The target was an FeS cluster biogenesis domain-containing protein from Bacillaceae. Its site comprised a strand edge, a neighbouring helix and nearby strands and loops, and the binder was a 126-residue nanobody. All structures and binding effects described here were computed, not measured.

Target sequence: MTIKIDQNAFKWFEQEFDTPKPFHIRLYPQYAGFGDKNKGYSLAFSLEAPAIAAEQQEIDGITFFVESNDTWFFDETDVELKLSDISGELFANYIEHN

Starting nanobody: EVQLVESGGGVVQPGGSLRLSCAASGFTFNIGQMYWYRQAAGIERELIASISYSGLMIYVDSVKGRFTISRDNSENTMYLQMNSLRAEDTGLYYCARRVVDDDGDEDDPLSYKDYWGQGTLVTVSS

This is the structural model for those sequences.
Amino acid sequence: MTIKIDQNAFKWFEQEFDTPKPFHIRLYPQYAGFGDKNKGYSLAFSLEAPAIAAEQQEIDGITFFVESNDTWFFDETDVELKLSDISGELFANYIEHN
Amino acid sequence: EVQLVESGGGVVQPGGSLRLSCAASGFTFNIGQMYWYRQAAGIERELIASISYSGLMIYVDSVKGRFTISRDNSENTMYLQMNSLRAEDTGLYYCARRVVDDDGDEDDPLSYKDYWGQGTLVTVSS
């Protein structure tokens, strides 16, 4: 799996946290009661350093990563982080591997 | 009229739990990122967690693992479950929503209108 961050989503992350660069953002599954990929689980983000990262993507001082124990949520897909033109909120697009 | 109304604050001992609610009303459609901020005395208001309509959740390091954000889109309500509370969690907790409010130029796409609740007080003391 890979992590793709759209330009507008990246700018959103830059503005969303009031933390100076460099910093790390963990992507992980958390139960939310709804969601598109696995009913009941949704993607969560946390400011924290990697422990045993399975995937990472660094862009301009921000490292986005997935821990080894969380890869089951992303199996068979790449994740693309995008910003909605309508609501201005972050969303994830899961792209299946062929 | 757009309103955000927080509830669930109170006095609790260290190690205790509280559940905050934020009821949203007056929005045409309940799409958009919703936020919890907190403000301790003498400190700037700080983001602690947020959640999108689709359920994407964001946490700052200081609350990760202790606080859980959630929302019920059918009730237009956001929640913050706070566990393992500490004295430093004491403060006024605000619900907020940020909506893109820009008819403008593609070269300057990010204009937001922020809506804030009145806050609910959380006090963690023995």

Numbering is sequential along each chain and follows no antibody scheme. All mutations were in the binder, and each variant was built on the best design so far, which was replaced only where stated.

## S50R/Y59F

In CDR2, S50 grazed target E16, while Y59 hydrogen-bonded to target Q30 and the backbone of F45 and L47. Introducing S50R/Y59F gave a large decline in predicted binding. No reliable complex emerged, so the bulky arginine and the missing hydroxyl both remained possible causes.

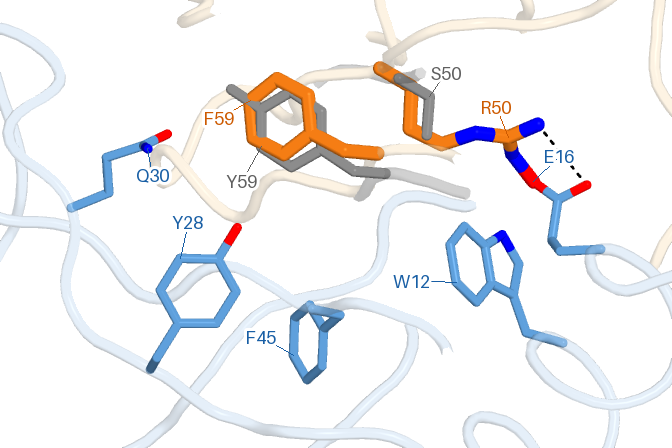
S50R/Y59F (old side chains gray, new orange) beside target E16, Q30 and F45 (blue). Throughout, dashed lines are the polar contacts of just the one model drawn; a bond that most other predictions lack is treated as absent in the text.

## M57N

Binder M57 lay against target Q30, A32, S42 and A44 and paired with the backbone of L43 and F45. M57N sharply lowered predicted affinity. The binder could not be placed reliably, suggesting that a short polar amide replaced methionine's flexible packing poorly.

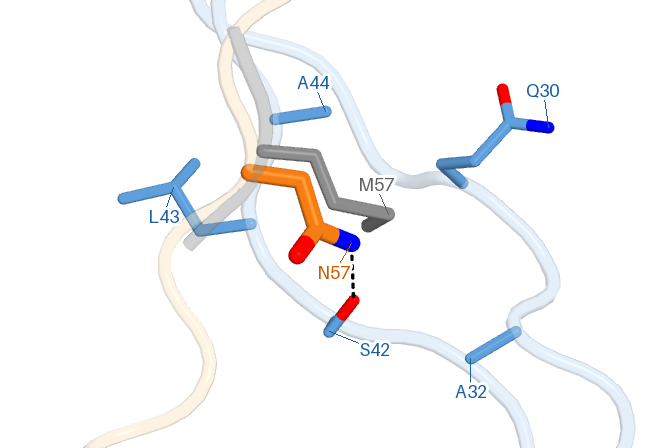
M57N beside target Q30, S42 and A44.

## I58L

Binder I58 touched target W12, F17 and F45. Given I58L, the variant was expected to surpass the starting design in binding, and it was carried forward. Leucine traded target F45 for E16, perhaps fitting the helix better, while binder D61 gained contact with target L47.

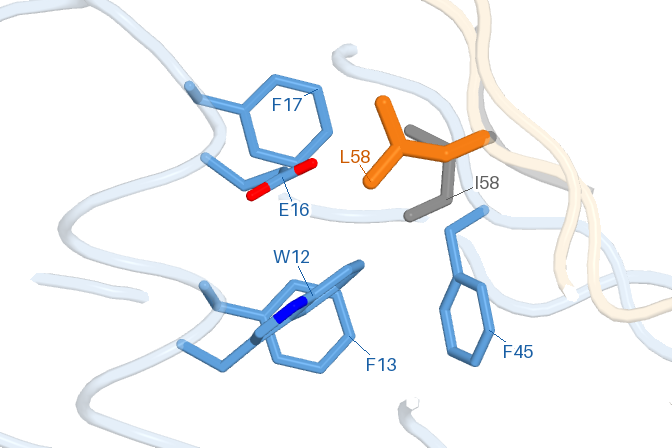
I58L among target W12, E16, F17 and F45.

## M57V/R98N

Binder M57 covered target Q30, S42 and A44, and R98 in CDR3 formed a salt bridge with target E16. With M57V/R98N, the modelled hold on the target loosened greatly. No dependable pose remained, possibly reflecting reduced packing, the lost charge pair or both.

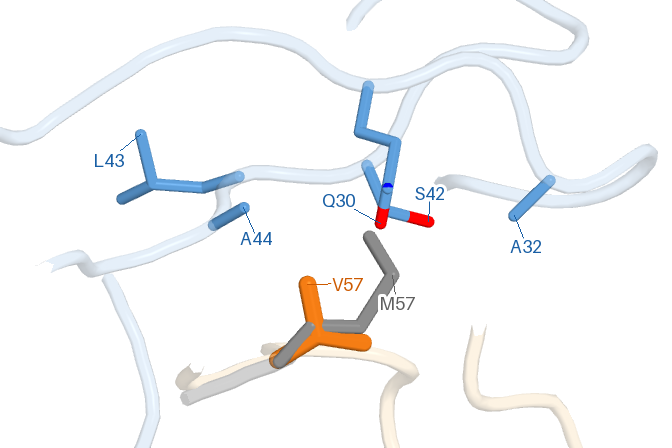
M57V near target Q30, S42 and A44.

## Q33T

The backbone of Q33 in CDR1 hydrogen-bonded to target E89. Introducing Q33T produced no clear shift in predicted binding. Threonine added a side-chain bond to E89, whose benefit may have been offset by the cost of shedding water.

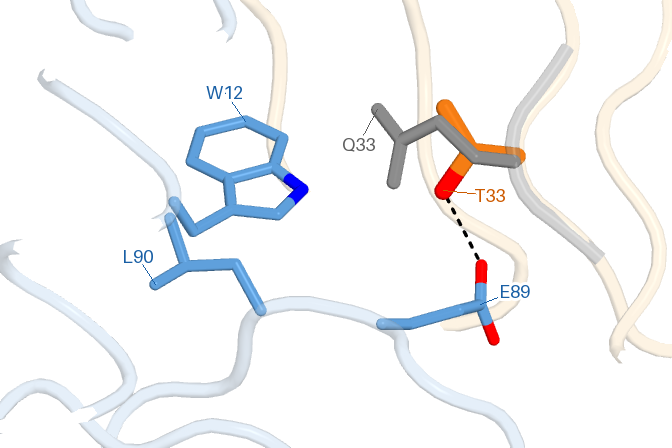
Q33T beside target W12, E89 and L90.

## G32A/Y59V

Binder G32 brushed target E89, and binder Y59 rested on and bonded to target Q30. G32A/Y59V greatly lowered computed affinity. No trustworthy complex was available to distinguish crowding at binder position 32 from insufficient reach at 59.

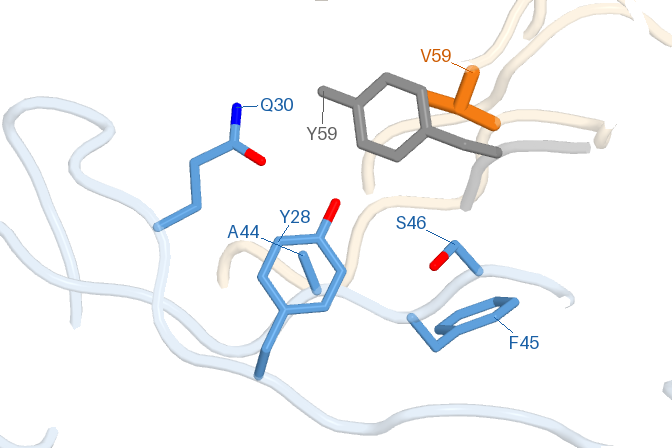
Y59V near target Y28, Q30 and F45.

## S52R/L110V

Binder S52 and L110 contacted target E89 and L83, respectively. Given S52R/L110V, the variant was expected to bind far more weakly than the best design so far. Its placement was uncertain. Arginine may have been too large despite its complementary charge, or valine too short.

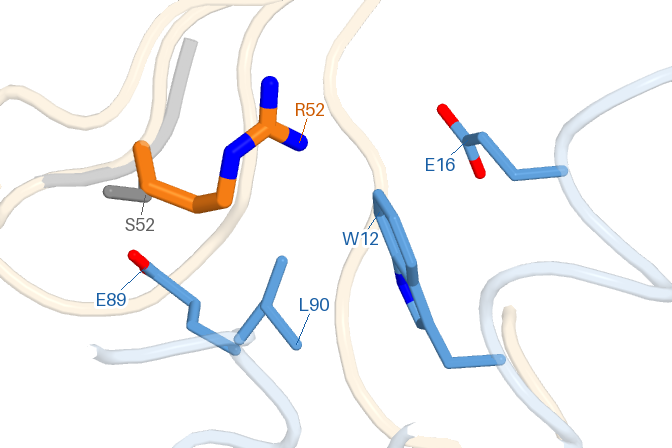
S52R beside target W12, E16 and E89.

## Y59N

Binder Y59 engaged target Q30 and the backbone of F45 and L47. With Y59N, the predicted hold was essentially unchanged. Asparagine bonded to target Y28 and Q30 and kept the F45 pairing, perhaps compensating for lost ring packing and the missing L47 bond.

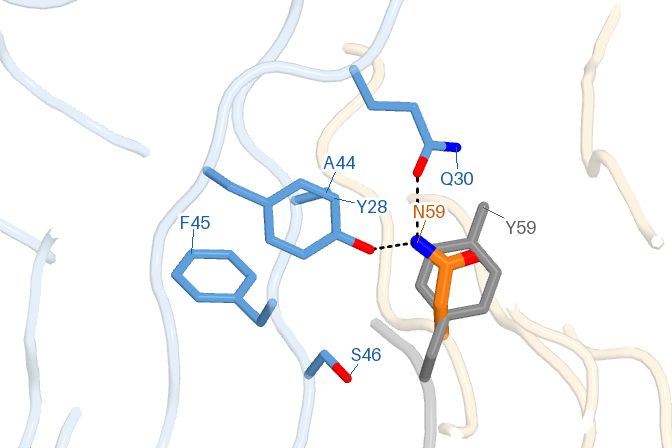
Y59N with target Y28, Q30 and F45.

## L58Y/V100L

Binder L58 met target W12, E16 and F17, and binder V100 met target S87. Introducing L58Y/V100L left predicted binding about level. Tyrosine lay against target F17, F45 and S46, and leucine additionally reached target G88. Lost hydrogen bonds to target S42 and Q30 may have cancelled any gain.

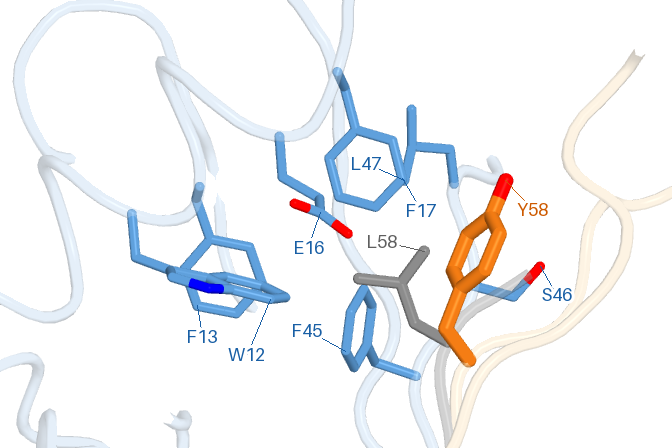
L58Y among target W12, F17, F45 and S46.

## Y35L/S54G/G55L/L56I

Binder Y35 and G55 hydrogen-bonded to target E16 and S42, respectively. Binder S54 made only glancing contacts, while L56 nestled against target L43, F45, L90 and F91. Y35L/S54G/G55L/L56I cut predicted affinity steeply. The S42 bond survived, but binder L35 made no stable contact and I56 retained only target F45 and F91. Either loss could have contributed.

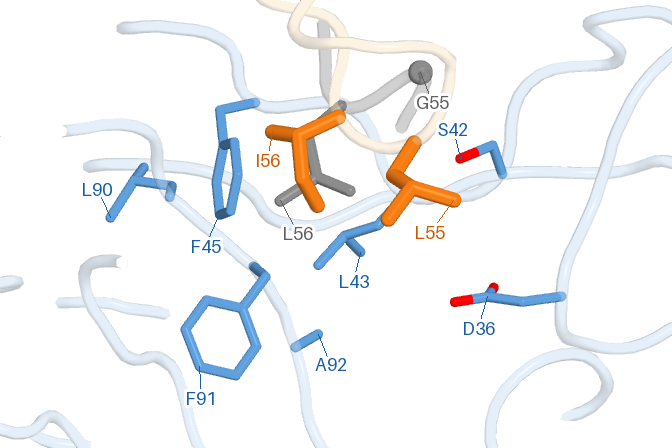
G55L/L56I beside target S42, F45, L90 and F91.

## S50D/S52Y/Y53I/G55Q

Binder S50 skimmed target E16, binder S52 and Y53 engaged target E89, and binder G55 bonded to target S42. Given S50D/S52Y/Y53I/G55Q, binding was expected to fall far short of the best design so far. No convincing pose was obtained. Crowding at formerly small residues or repulsion from target E16 was plausible.

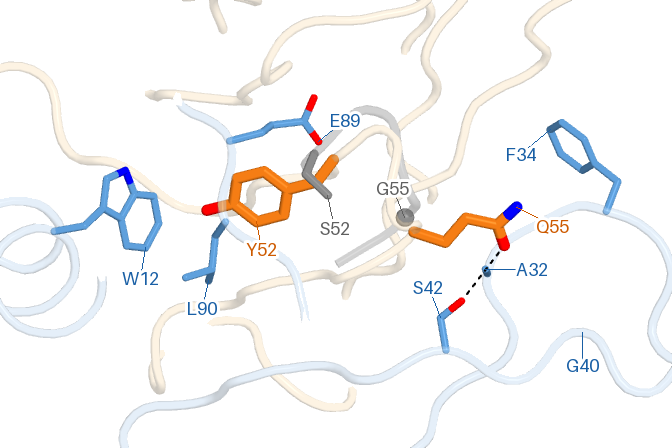
S52Y/G55Q near target F34, S42 and E89.

## M57S

Binder M57 spanned target Q30, S42 and A44. With M57S, the modelled hold loosened. Serine preserved the backbone pairing and bonded to target Q30 but lost methionine's packing, implying, as M57N had, that this surface favored a long nonpolar side chain.

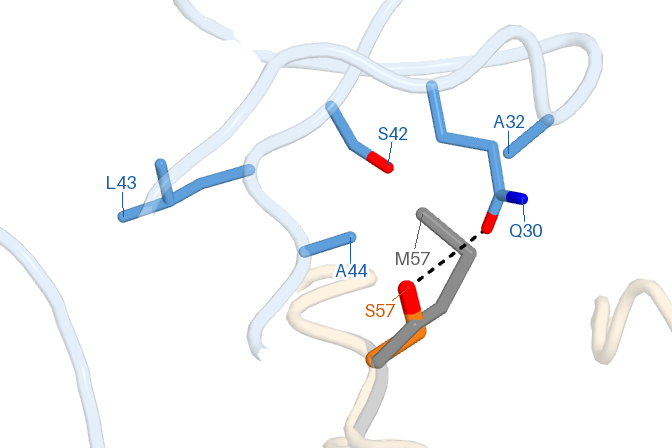
M57S beside target Q30, S42 and A44.

## G32N/L56D/L58G/V100I

Binder L56 and L58 covered the target's aromatic surface, including F45, F91, W12 and F17, while binder G32 and V100 bordered target E89 and S87. Introducing G32N/L56D/L58G/V100I caused a large drop in predicted binding. The pose was unresolved, but placing a charge against hydrophobic residues and deleting a packing side chain were likely liabilities.

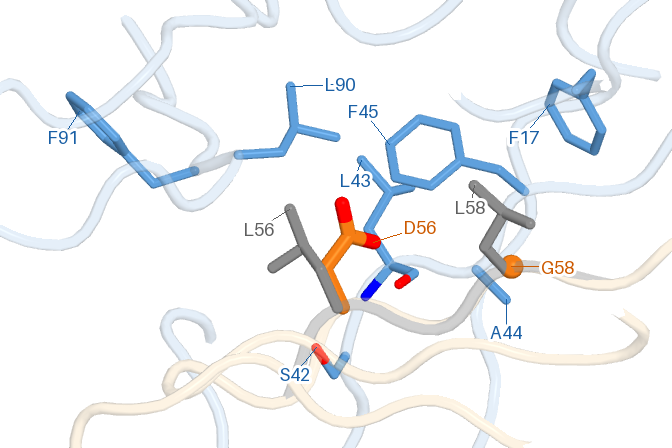
L56D/L58G, laid onto the earlier design's pose, near target F17, F45 and F91.

## I31Y/Y59I

Binder I31 only grazed target S87 and E89, and binder Y59 bonded to target Q30. I31Y/Y59I raised predicted affinity and became the best design so far. Binder Y31 settled against target S87, while I59 kept its packing on target Q30 and gained a backbone bond to S46. Binder L56 also reached target A92, so better packing may have outweighed the lost polar contacts.

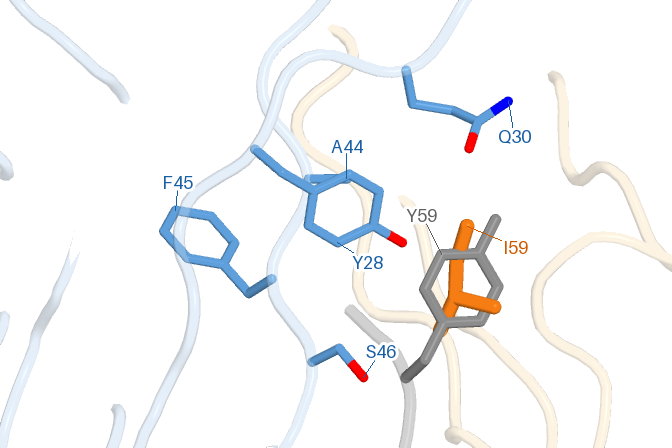
Y59I beside target Q30, F45 and S46.

## I59Y

Binder I59 rested on target Q30 and bonded through its backbone to F45 and S46. Given the reversion I59Y, the variant was expected to bind more weakly. Tyrosine regained the Q30 hydrogen bond but lost that to S46, and binder L110 left target K11 and L83. This comparison supported a contribution from isoleucine to the preceding gain.

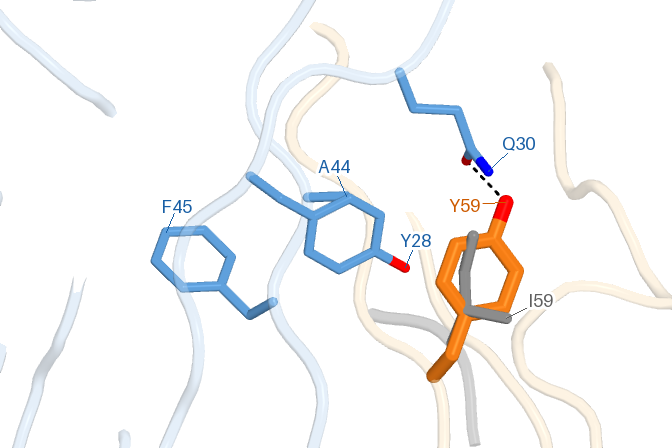
I59Y near target Y28, Q30 and F45.

## I59L/Y112S

Binder I59 contacted target Q30, while Y112 in CDR3 lay on target G88 and bonded to its backbone. With I59L/Y112S, the predicted hold loosened greatly. Leucine lost the Q30 packing and serine made no lasting contact, so either mutation could have been responsible.

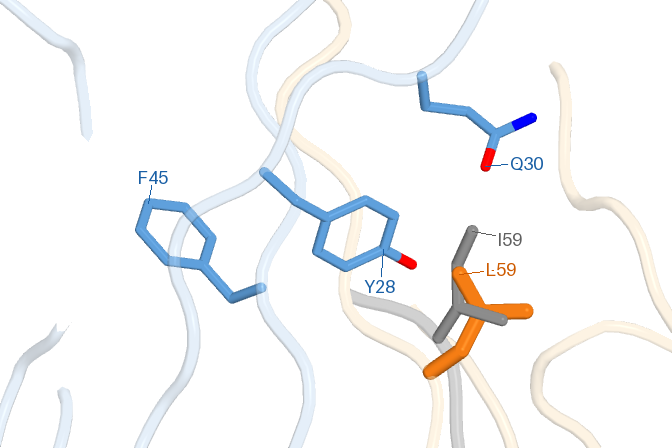
I59L beside target Y28, Q30 and F45.

## S52G/Y53R

Binder S52 pressed against target E89, to which the backbone of binder Y53 bonded. Introducing S52G/Y53R brought a steep decline in computed binding. Arginine kept the bond, but glycine scarcely reached E89, and packing on target Q30 and L83 was lost elsewhere. A more flexible CDR2 may have contributed.

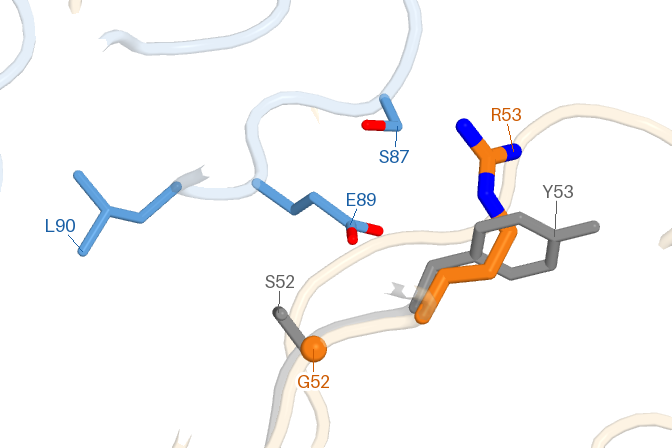
S52G/Y53R near target S87, E89 and L90.

## L56I/L58I/L110F/Y112F

Binder L56 touched target F45, L90, F91 and A92, and binder L58 touched target F17. In CDR3, L110 met target K11, Q15 and L83, and Y112 bonded to target G88. L56I/L58I/L110F/Y112F greatly lowered predicted affinity. Although binder I58 gained target W12 and E16, contacts with target A92, Q15 and L83 disappeared along with the G88 hydrogen bond, probably outweighing that gain.

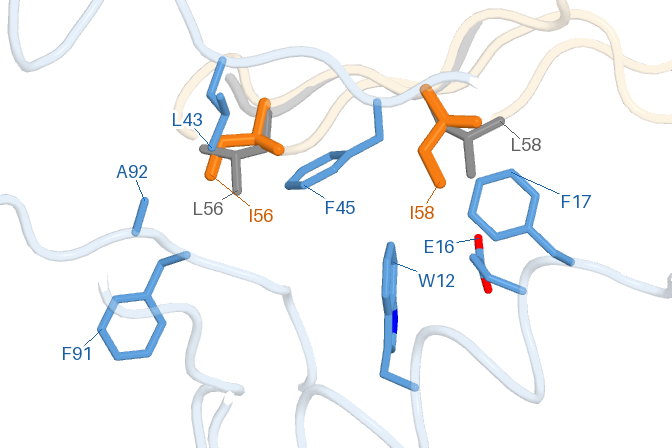
L56I/L58I among target W12, F17, F45 and A92.

## Q33T/L58I/D102E/L110F

Binder Q33 bonded to target E89 and binder L58 touched target F17. In CDR3, D102 had no stable partner, while L110 met target K11, Q15 and L83. Given Q33T/L58I/D102E/L110F, the variant was expected to surpass the best design so far in binding, and it was retained.

Threonine added a bond to target E89, isoleucine added target W12 and E16, and glutamate stayed unengaged. Phenylalanine spread across target N8, K11, W12, Q15 and L83. Broader helix coverage may have helped, although no mutation was isolated. Because L58I/L110F also appeared in the preceding variant, that decline more likely involved L56I or Y112F.

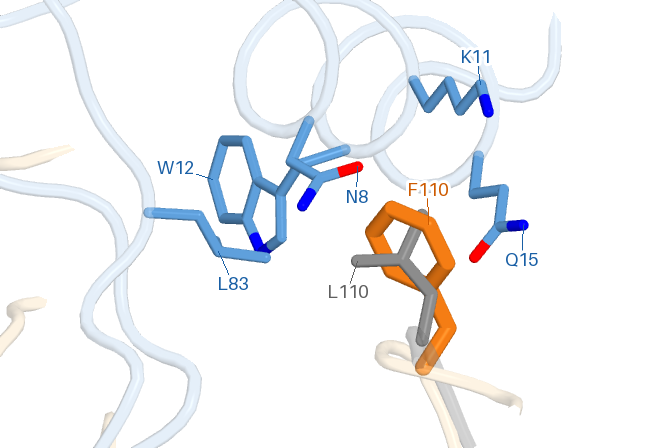
L110F among target N8, K11, W12, Q15 and L83.

## Final design and target preferences

The best design overall carried I31Y/Q33T/Y59I/D102E/L110F, with position 58 back at isoleucine, and was predicted to bind far better than the starting nanobody.

Final sequence: EVQLVESGGGVVQPGGSLRLSCAASGFTFNYGTMYWYRQAAGIERELIASISYSGLMIIVDSVKGRFTISRDNSENTMYLQMNSLRAEDTGLYYCARRVVDEDGDEDDPFSYKDYWGQGTLVTVSS

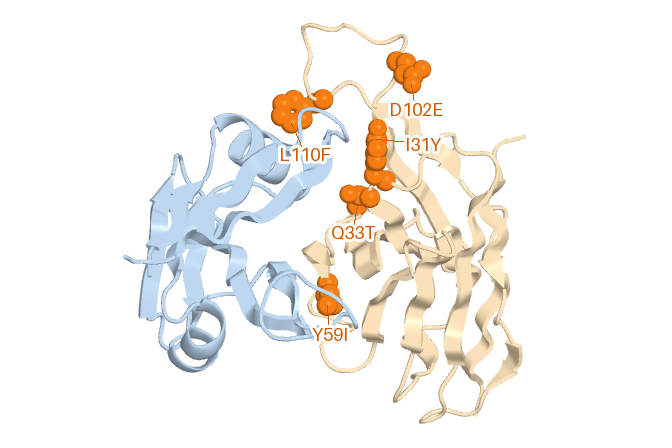
The final complex, with the target pale blue, the binder pale orange and side chains differing from the start as orange spheres.

The predictions favored a CDR2 that paired its backbone with the target strand at L43 and F45 and covered the surrounding surface with nonpolar side chains. In the binder, this meant leucine at 56, methionine at 57 and isoleucine at 59, while 58 accepted isoleucine, leucine or tyrosine depending on context. Around this core, the favored design placed binder F110 on the target helix, directed binder Y35 and R98 at target E16, bonded to target E89 through CDR1 and CDR2, and kept the hydroxyl of binder Y112 for target G88.

The predictions most directly disfavored short polar residues at binder position 57. Combined mutations also argued, less conclusively, against replacing the small S52, putting charge or beta-branching at 56, or giving up the polar contacts of Y35, R98 and Y112. An added hydrogen bond alone did not improve predicted binding, and preserving close packing appeared to matter more.